A minibinder for a DUF4878 domain-containing protein

A phenylalanine stands out on one helix of our target, a greasy ring with an acidic side chain right next door. The target is a DUF4878 domain-containing protein from Lachnoclostridium sp. An169, possibly just one domain of it.

Here is the target: MNAAVKVIPEAVLKKAMKENGYNSLQINEFLQDTQEIMEEQHDYMISHLNNIWGEWDGWWSQSHDILEDENITGEELEKIKAAYDDMGIEVSKAKNVEVKLTVSRSDNTVMSTTINIRVIKVGFSWYIDIMNMQDILQE

And here is our starting binder, 70 residues with three helices: MSKKSAVLFILVGKNPPKVIKTIAVLIVLKERKEKKGKGKPLSLEELKREVKKKSDEIYNKIIEILSKEQ

The predicted pose of the binder on its target:
Amino acid sequence: MNAAVKVIPEAVLKKAMKENGYNSLQINEFLQDTQEIMEEQHDYMISHLNNIWGEWDGWWSQSHDILEDENITGEELEKIKAAYDDMGIEVSKAKNVEVKLTVSRSDNTVMSTTINIRVIKVGFSWYIDIMNMQDILQE
Amino acid sequence: MSKKSAVLFILVGKNPPKVIKTIAVLIVLKERKEKKGKGKPLSLEELKREVKKKSDEIYNKIIEILSKEQ
């Protein structure tokens, strides 16, 4: 049975800031002071997408099913490990995972799509590879 | 992982702004190290400004990816 894939954005963010010389007080201030900015940017994106796609309301529920997975080994794994070692995060394994994502809207509309994501094992848990998202979004 | 897949996974998750803030911070810190090496870290105010700029760029990129017309 596959464990649920977790997202660790705040833990990763805090670790990266600590590795770059920020103390806990500075990190807390940063998180407080940037919350409204991020929410405003997100609302802008949602509004823009609503104009394109229509009726993308703010209430979503989602589920995911793991369809297939494939271990990442060799040089590719070492690159992933290196990226996280810079932040003091030890990655032991990684996988490419095929996931069926099901999204339900507040009006009971349901849609499903199959996506491919990369996940990493840290400690005893599996997490989405947030550094991979970084690379994809930057090109 | 395709760009569309990554974006969809983020957007339908529980807290997309927190994920995108984390990605923006990671990019800013990485770029600082690569361009400056061992220089002083950004002040907290500089970090906020750079992260706001980077997160805005990320959101615009997401819009482009999802619009398919870009």
């Amino acid at each position: 049975m596959n464990a649920a894939v977790k997202v660790i954005p705040e833990a990763v963010l805090k670790k990266a800031m600590k590795e770059n010389g920020y103390n806990s007080l500075q990190i807390n201030e940063f998180l407080q002071d940037t919350q409204e900015i991020m929410e405003e940017q997100h609302d802008y994106m949602i509004s823009h997408l609503n104009n394109i796609w229509g009726e993308w309301d703010g209430w979503w529920s989602q589920s995911h099913d793991i369809l297939e997975d494939e271990n990442i080994t060799g040089e590719e794994l070492e690159k992933i490990k290196a990226a996280y070692d810079d932040m003091g995060i030890e990655v032991s394994k990684a996988k490419n995972v095929e996931v069926k994502l099901t999204v339900s809207r507040s009006d009971n509309t349901v849609m499903s799509t199959t996506i491919n994501i990369r996940v990493i094992k840290v400690g005893f848990s599996w997490y989405i590879d947030i550094m991979n998202m970084q690379d994809i979004l930057q090109e | 992982m395709s760009k569309k897949s990554a974006v969809l996974f983020i957007l339908v998750g529980k807290n997309p702004p927190k994920v995108i803030k984390t990605i923006a911070v990671l990019i800013v810190l990485k770029e600082r190290k690569e361009k400056k090496g061992k220089g002083k870290p950004l002040s907290l105010e500089e970090l906020k400004r750079e992260v706001k700029k980077k997160s805005d760029e990320i959101y615009n990129k997401i819009i482009e990816i999802l619009s398919k017309e870009q």

That ring is the target's F30, and the binder's second and third helices both rest against it. Every structure and outcome here is a computer prediction, with nothing measured at the bench. Edited positions always belong to the binder, and the residues they touch belong to the target.

1. We begin with L to F at position 26, in the second helix, where leucine touches M87 and M131. The predicted verdict is neutral, so the start remains the running best. The ring keeps both partners and adds A16, Y84, I89 and I130. Apparently there is room here, but filling it earns nothing.

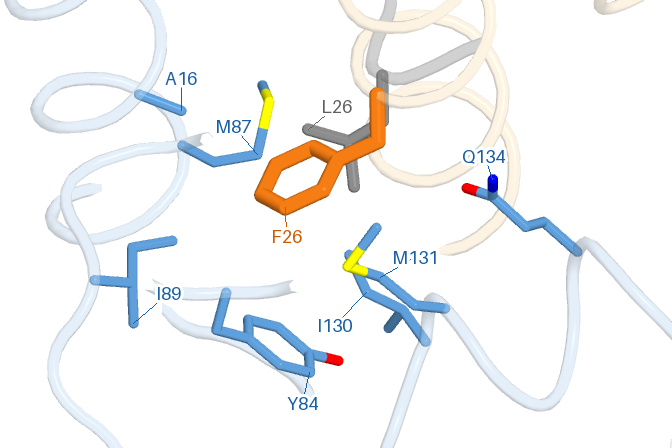
L to F at position 26 near M87, I130 and M131, with the old side chain gray, the new one orange and target residues blue. Throughout, dashed lines are the polar contacts of just the one model drawn; the text goes by what most predictions agree on, which may be fewer bonds.

2. Next come I to V at position 23, which lies against I130 and Q134, and I to L at position 63, which meets M45 and H48 from the third helix. With both introduced, predicted affinity holds steady, and neither is kept. Valine retains the same partners, while leucine also reaches L49. Both swaps stay hydrophobic, which probably explains the tolerance.

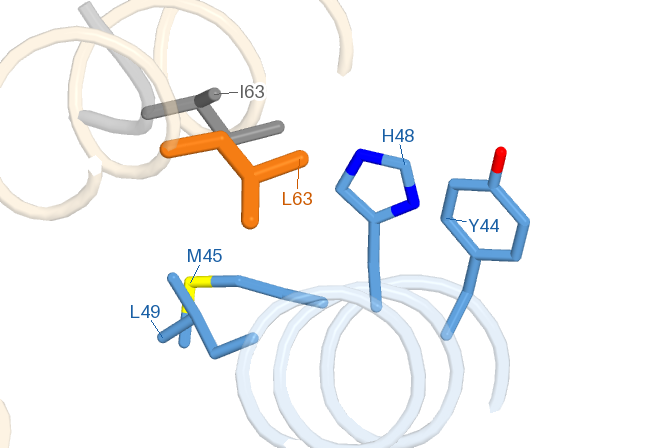
I to L at position 63, with target M45, H48 and L49.

3. Now take I to L at position 27, touching Q134 and Q138, and E to K at position 45, an acid close to the acidic E29. This binder is predicted to match the running best, so we move on without it. Leucine keeps both glutamines, and lysine finds no lasting partner. The charge repulsion goes, but so does the salt bridge from the binder's K48 to E29, perhaps cancelling the benefit.

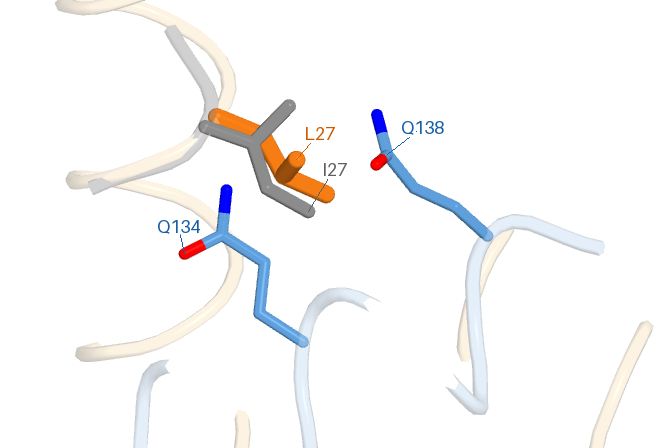
I to L at position 27, with target Q134 and Q138.

4. We pair K to P at position 18, which forms a salt bridge with E10, with S to L at position 55, which touches M38 and hydrogen-bonds to Q41. Predicted affinity goes down, and the pair is dropped. Proline has no stable contact, and leucine keeps only M38. Either lost polar link could matter, as could a proline disturbing the second helix.

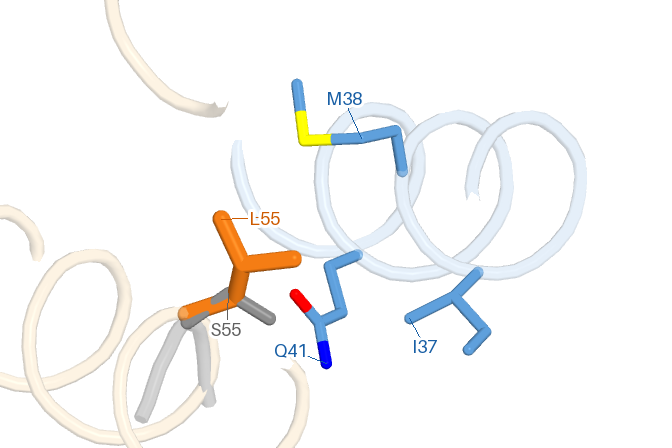
S to L at position 55, with target I37, M38 and Q41.

5. Consider K to R at position 21, with D to E at position 56. The lysine touches L13 and M38 and hydrogen-bonds to T34, while the aspartate only grazes Q41. The binder ends up binding better in the prediction and becomes the running best. Arginine gives up L13, keeps M38 and T34, reaches F30 and L31, and hydrogen-bonds to the L31 backbone. Glutamate still just brushes Q41, so arginine's longer reach is the likelier cause, though neither edit is tested alone.

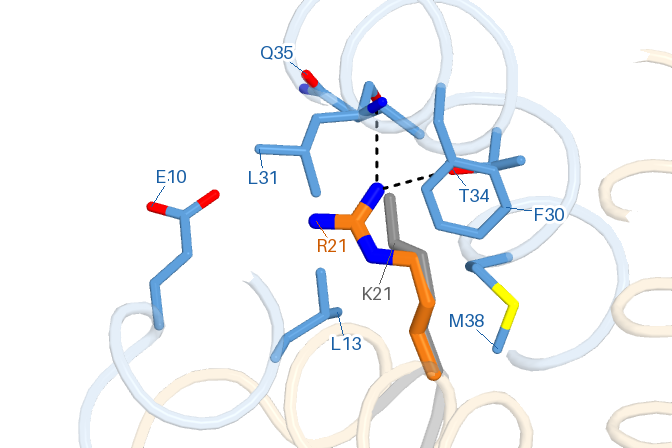
K to R at position 21, with target F30, L31, T34 and M38.

6. Now we try I to M at position 23, where isoleucine contacts I130 and Q134. The computed verdict is a gain, and this edit joins the previous pair in the running best. Methionine holds both partners and extends to M133 and L137. A long, flexible, nonpolar chain seems to cover this helical face better than the branched isoleucine or valine.

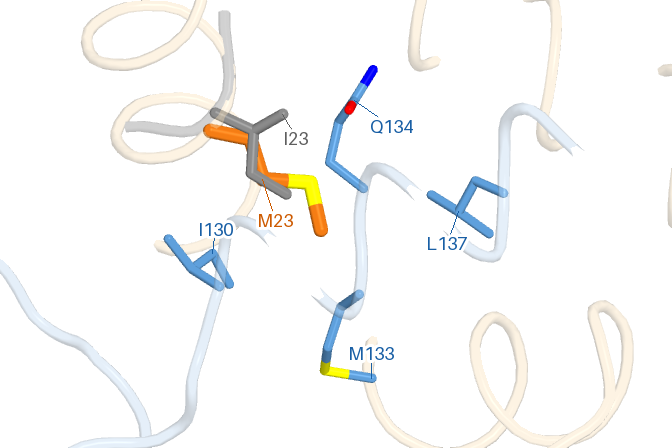
I to M at position 23, with target I130, M133, Q134 and L137.

7. The next pair is K to E at position 48 and S to D at position 55. The lysine lies against F30 and forms salt bridges with E29 and D33; the serine touches M38 and hydrogen-bonds to Q41. With these introduced, predicted affinity falls sharply, and both are discarded. Glutamate keeps F30 but now faces the like charge of D33, while aspartate hardly reaches Q41. Trading attraction for repulsion is a plausible cause, though position 55 may share the blame.

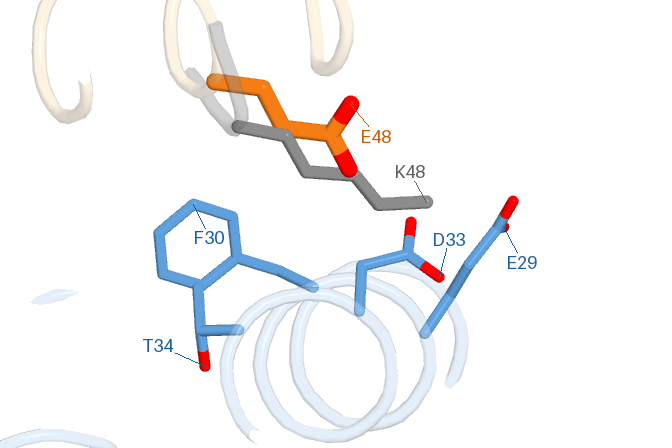
K to E at position 48, with target E29, F30 and D33.

8. Near the binder's tail we make E to D at position 69, where glutamate leans on W53. This variant is predicted to match the running best, which stays in place. The shorter acid loses that contact, suggesting it contributes little.

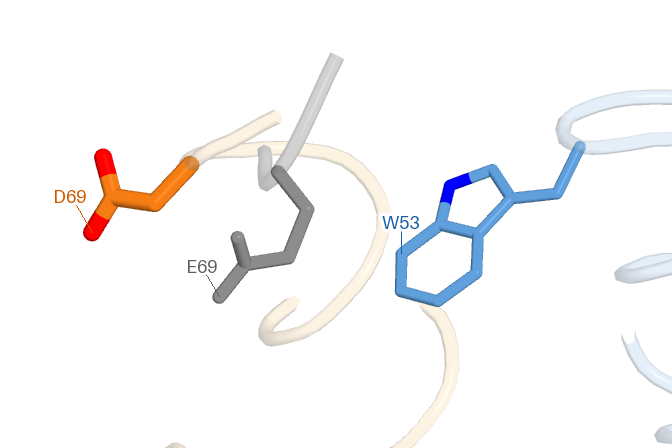
E to D at position 69, with target W53.

9. Next is P to E at position 17, early in the second helix, against M38 and H42. Predicted affinity stays about the same, and we keep proline. Glutamate meets the same partners, so the ring itself seems dispensable.

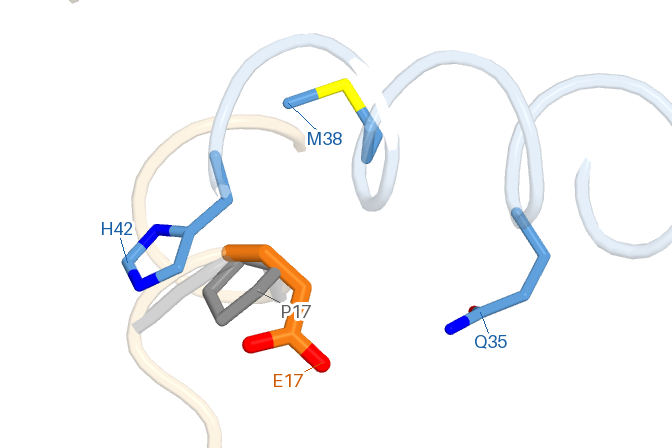
P to E at position 17, with target M38 and H42.

10. One residue back, we try P to S at position 16, which touches H42. The binder ends up binding about as well as before in the prediction, so the running best stands. Serine hydrogen-bonds to H42, apparently an even trade for proline's nonpolar contact.

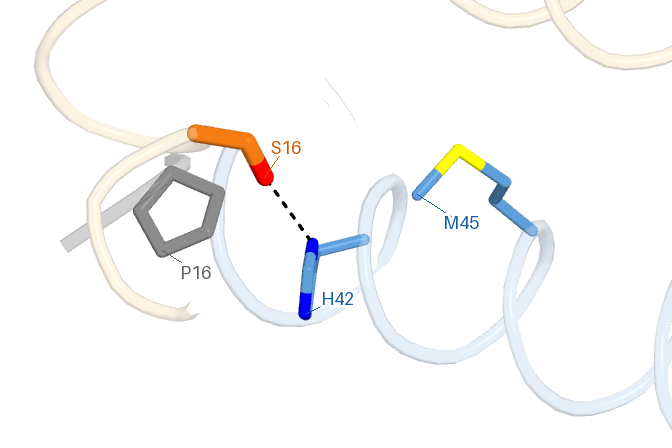
P to S at position 16, with target H42 and M45.

11. Now we combine K to S at position 3 with E to K at position 69. The lysine, in the first helix, touches I136 and E139 and hydrogen-bonds to the E139 backbone; the glutamate rests on W53. The predicted verdict is a loss, and neither is kept. Serine only skims I136 and L137, and the new lysine has no regular partner. Losing W53 seemed harmless in trial 8, which points toward position 3 without isolating it.

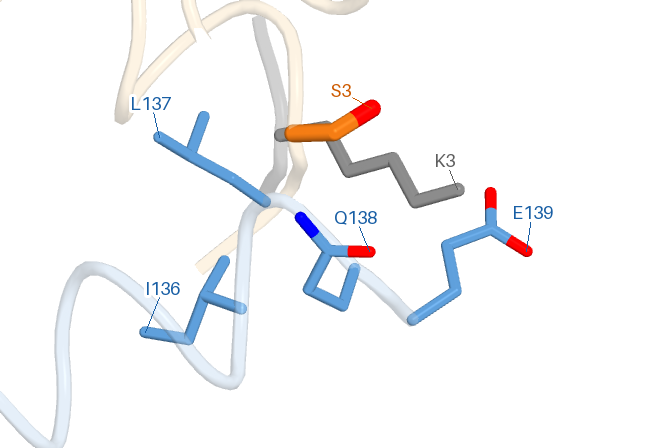
K to S at position 3, with target I136, L137 and E139.

12. Also in the first helix comes L to F at position 8, where leucine meets L101 on a target strand. With it introduced, predicted affinity holds steady, and leucine stays. The ring shifts to V103 and T113 while the binder's F9 picks up L101, so one contact may simply replace another.

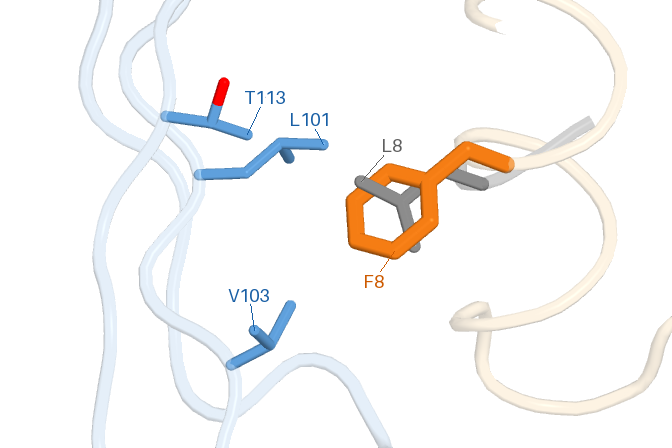
L to F at position 8, with target L101, V103 and T113.

13. We return with K to H at position 3, this time alone, replacing the lysine that contacts I136 and E139. This binder is predicted to underperform the running best and is set aside. Histidine touches I136 and hydrogen-bonds to its backbone, but misses E139. A shorter, stiffer side chain may fit less well, though contacts elsewhere also shift.

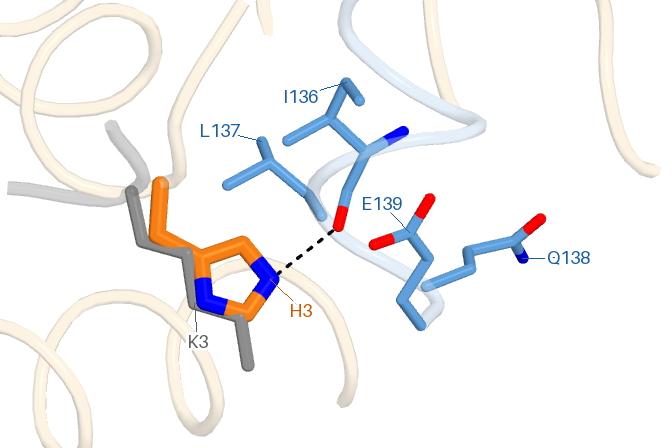
K to H at position 3, with target I136 and E139.

14. In the third helix we make K to F at position 61, where lysine lies against L137. Predicted affinity goes down, so lysine remains. The ring still touches L137 and adds no partner. Some distant contacts come and go, but nothing clearly explains the loss.

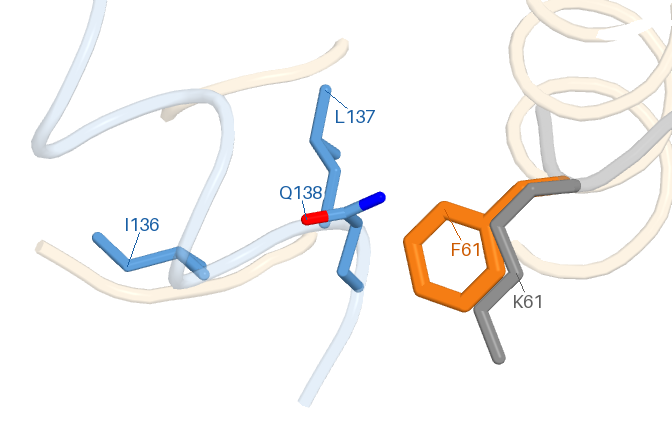
K to F at position 61, with target I136, L137 and Q138.

15. Take M to H at position 1, which touches M133 and I136, and M to Q at position 23, which covers I130, M133, Q134 and L137. The binder ends up binding worse in the prediction, and both methionines stay. Histidine makes no persistent contact, and glutamine only brushes the old partners. Polar groups probably suit this greasy surface poorly, but we cannot separate the two effects.

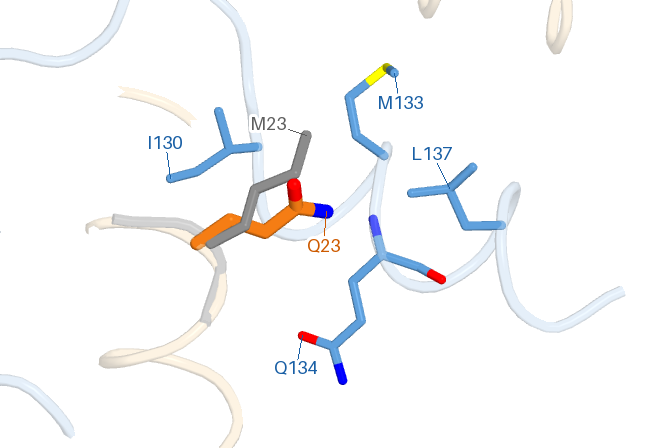
M to Q at position 23, with target I130, M133, Q134 and L137.

16. Here is K to Q at position 3, again replacing the lysine beside I136 and E139. The computed verdict is neutral, and the running best is unchanged. Glutamine touches I136 and hydrogen-bonds to the backbones of I136 and L137. So neither the positive charge nor the E139 contact looks essential; length and flexibility may be what serine and histidine lack.

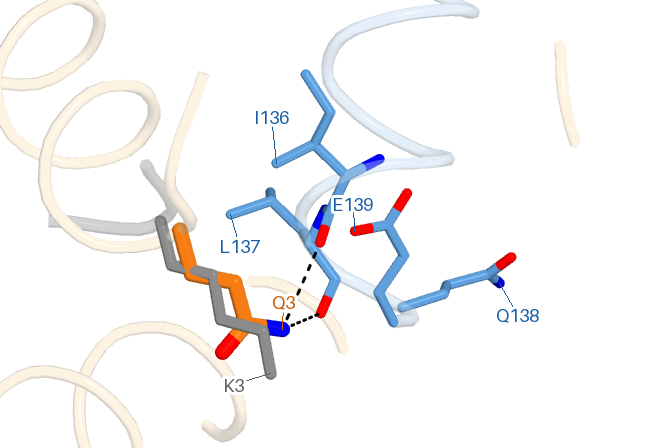
K to Q at position 3, with target I136, L137 and E139.

17. We try L to I at position 66, against L49 and W53, with S to Q at position 67, which lightly touches I52 and W53. With both introduced, predicted affinity holds steady, and neither is carried forward. Isoleucine keeps its partners, while glutamine meets I52 and hydrogen-bonds to H48. The binder's Y59 loses its hydrogen bond to H42, possibly offsetting this.

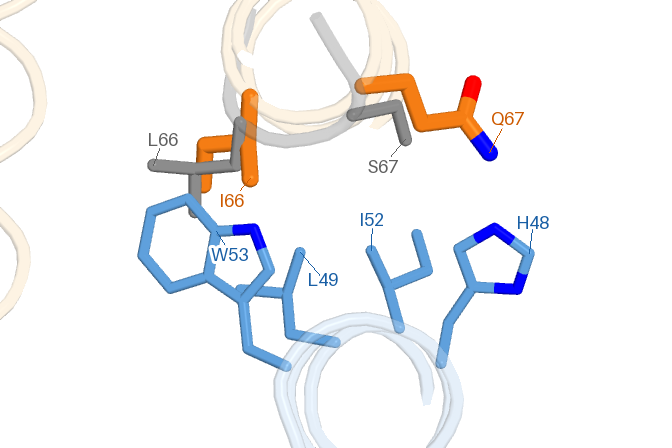
L to I at position 66 and S to Q at position 67, with target H48, L49, I52 and W53.

The best design overall is the one from trial 6, carrying R21, M23 and E56. It is predicted to bind better than the start, with a confidently modelled interface.

Its sequence is: MSKKSAVLFILVGKNPPKVIRTMAVLIVLKERKEKKGKGKPLSLEELKREVKKKSEEIYNKIIEILSKEQ

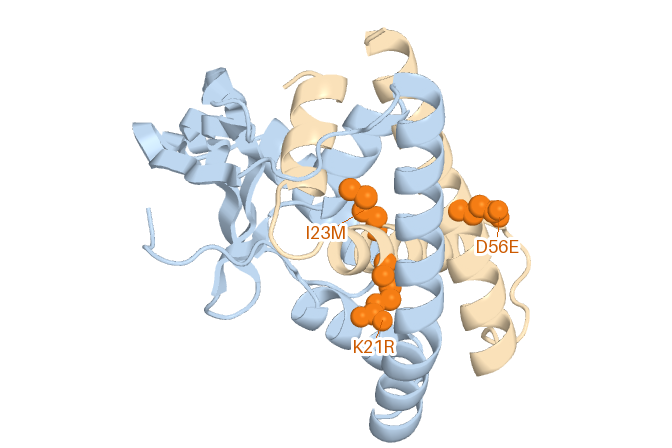
The final complex, with the target pale blue, the binder pale orange and side chains that differ from the start as orange spheres.

So what does this target want? The predictions favor a long nonpolar side chain at binder position 23, covering target I130, M133 and L137. They favor arginine at position 21, reaching target F30, T34 and the L31 backbone, although it arrives together with E56. They also support keeping a positive charge at position 48, facing target E29 and D33, serine at position 55 for target Q41, and a long, flexible hydrogen-bond donor at position 3.

Around these, the binder's F9, V25, L44, L47, V51 and Y59 make much of the modelled hydrophobic contact, though none is edited. Extra bulk at positions 8 and 26 brings no predicted benefit.

The predictions argue against histidine at position 3 and phenylalanine at position 61. On the evidence of paired edits, they also discourage shortening position 3 to serine, proline at position 18, polar residues at positions 1 and 23, and above all acids at positions 48 and 55 together.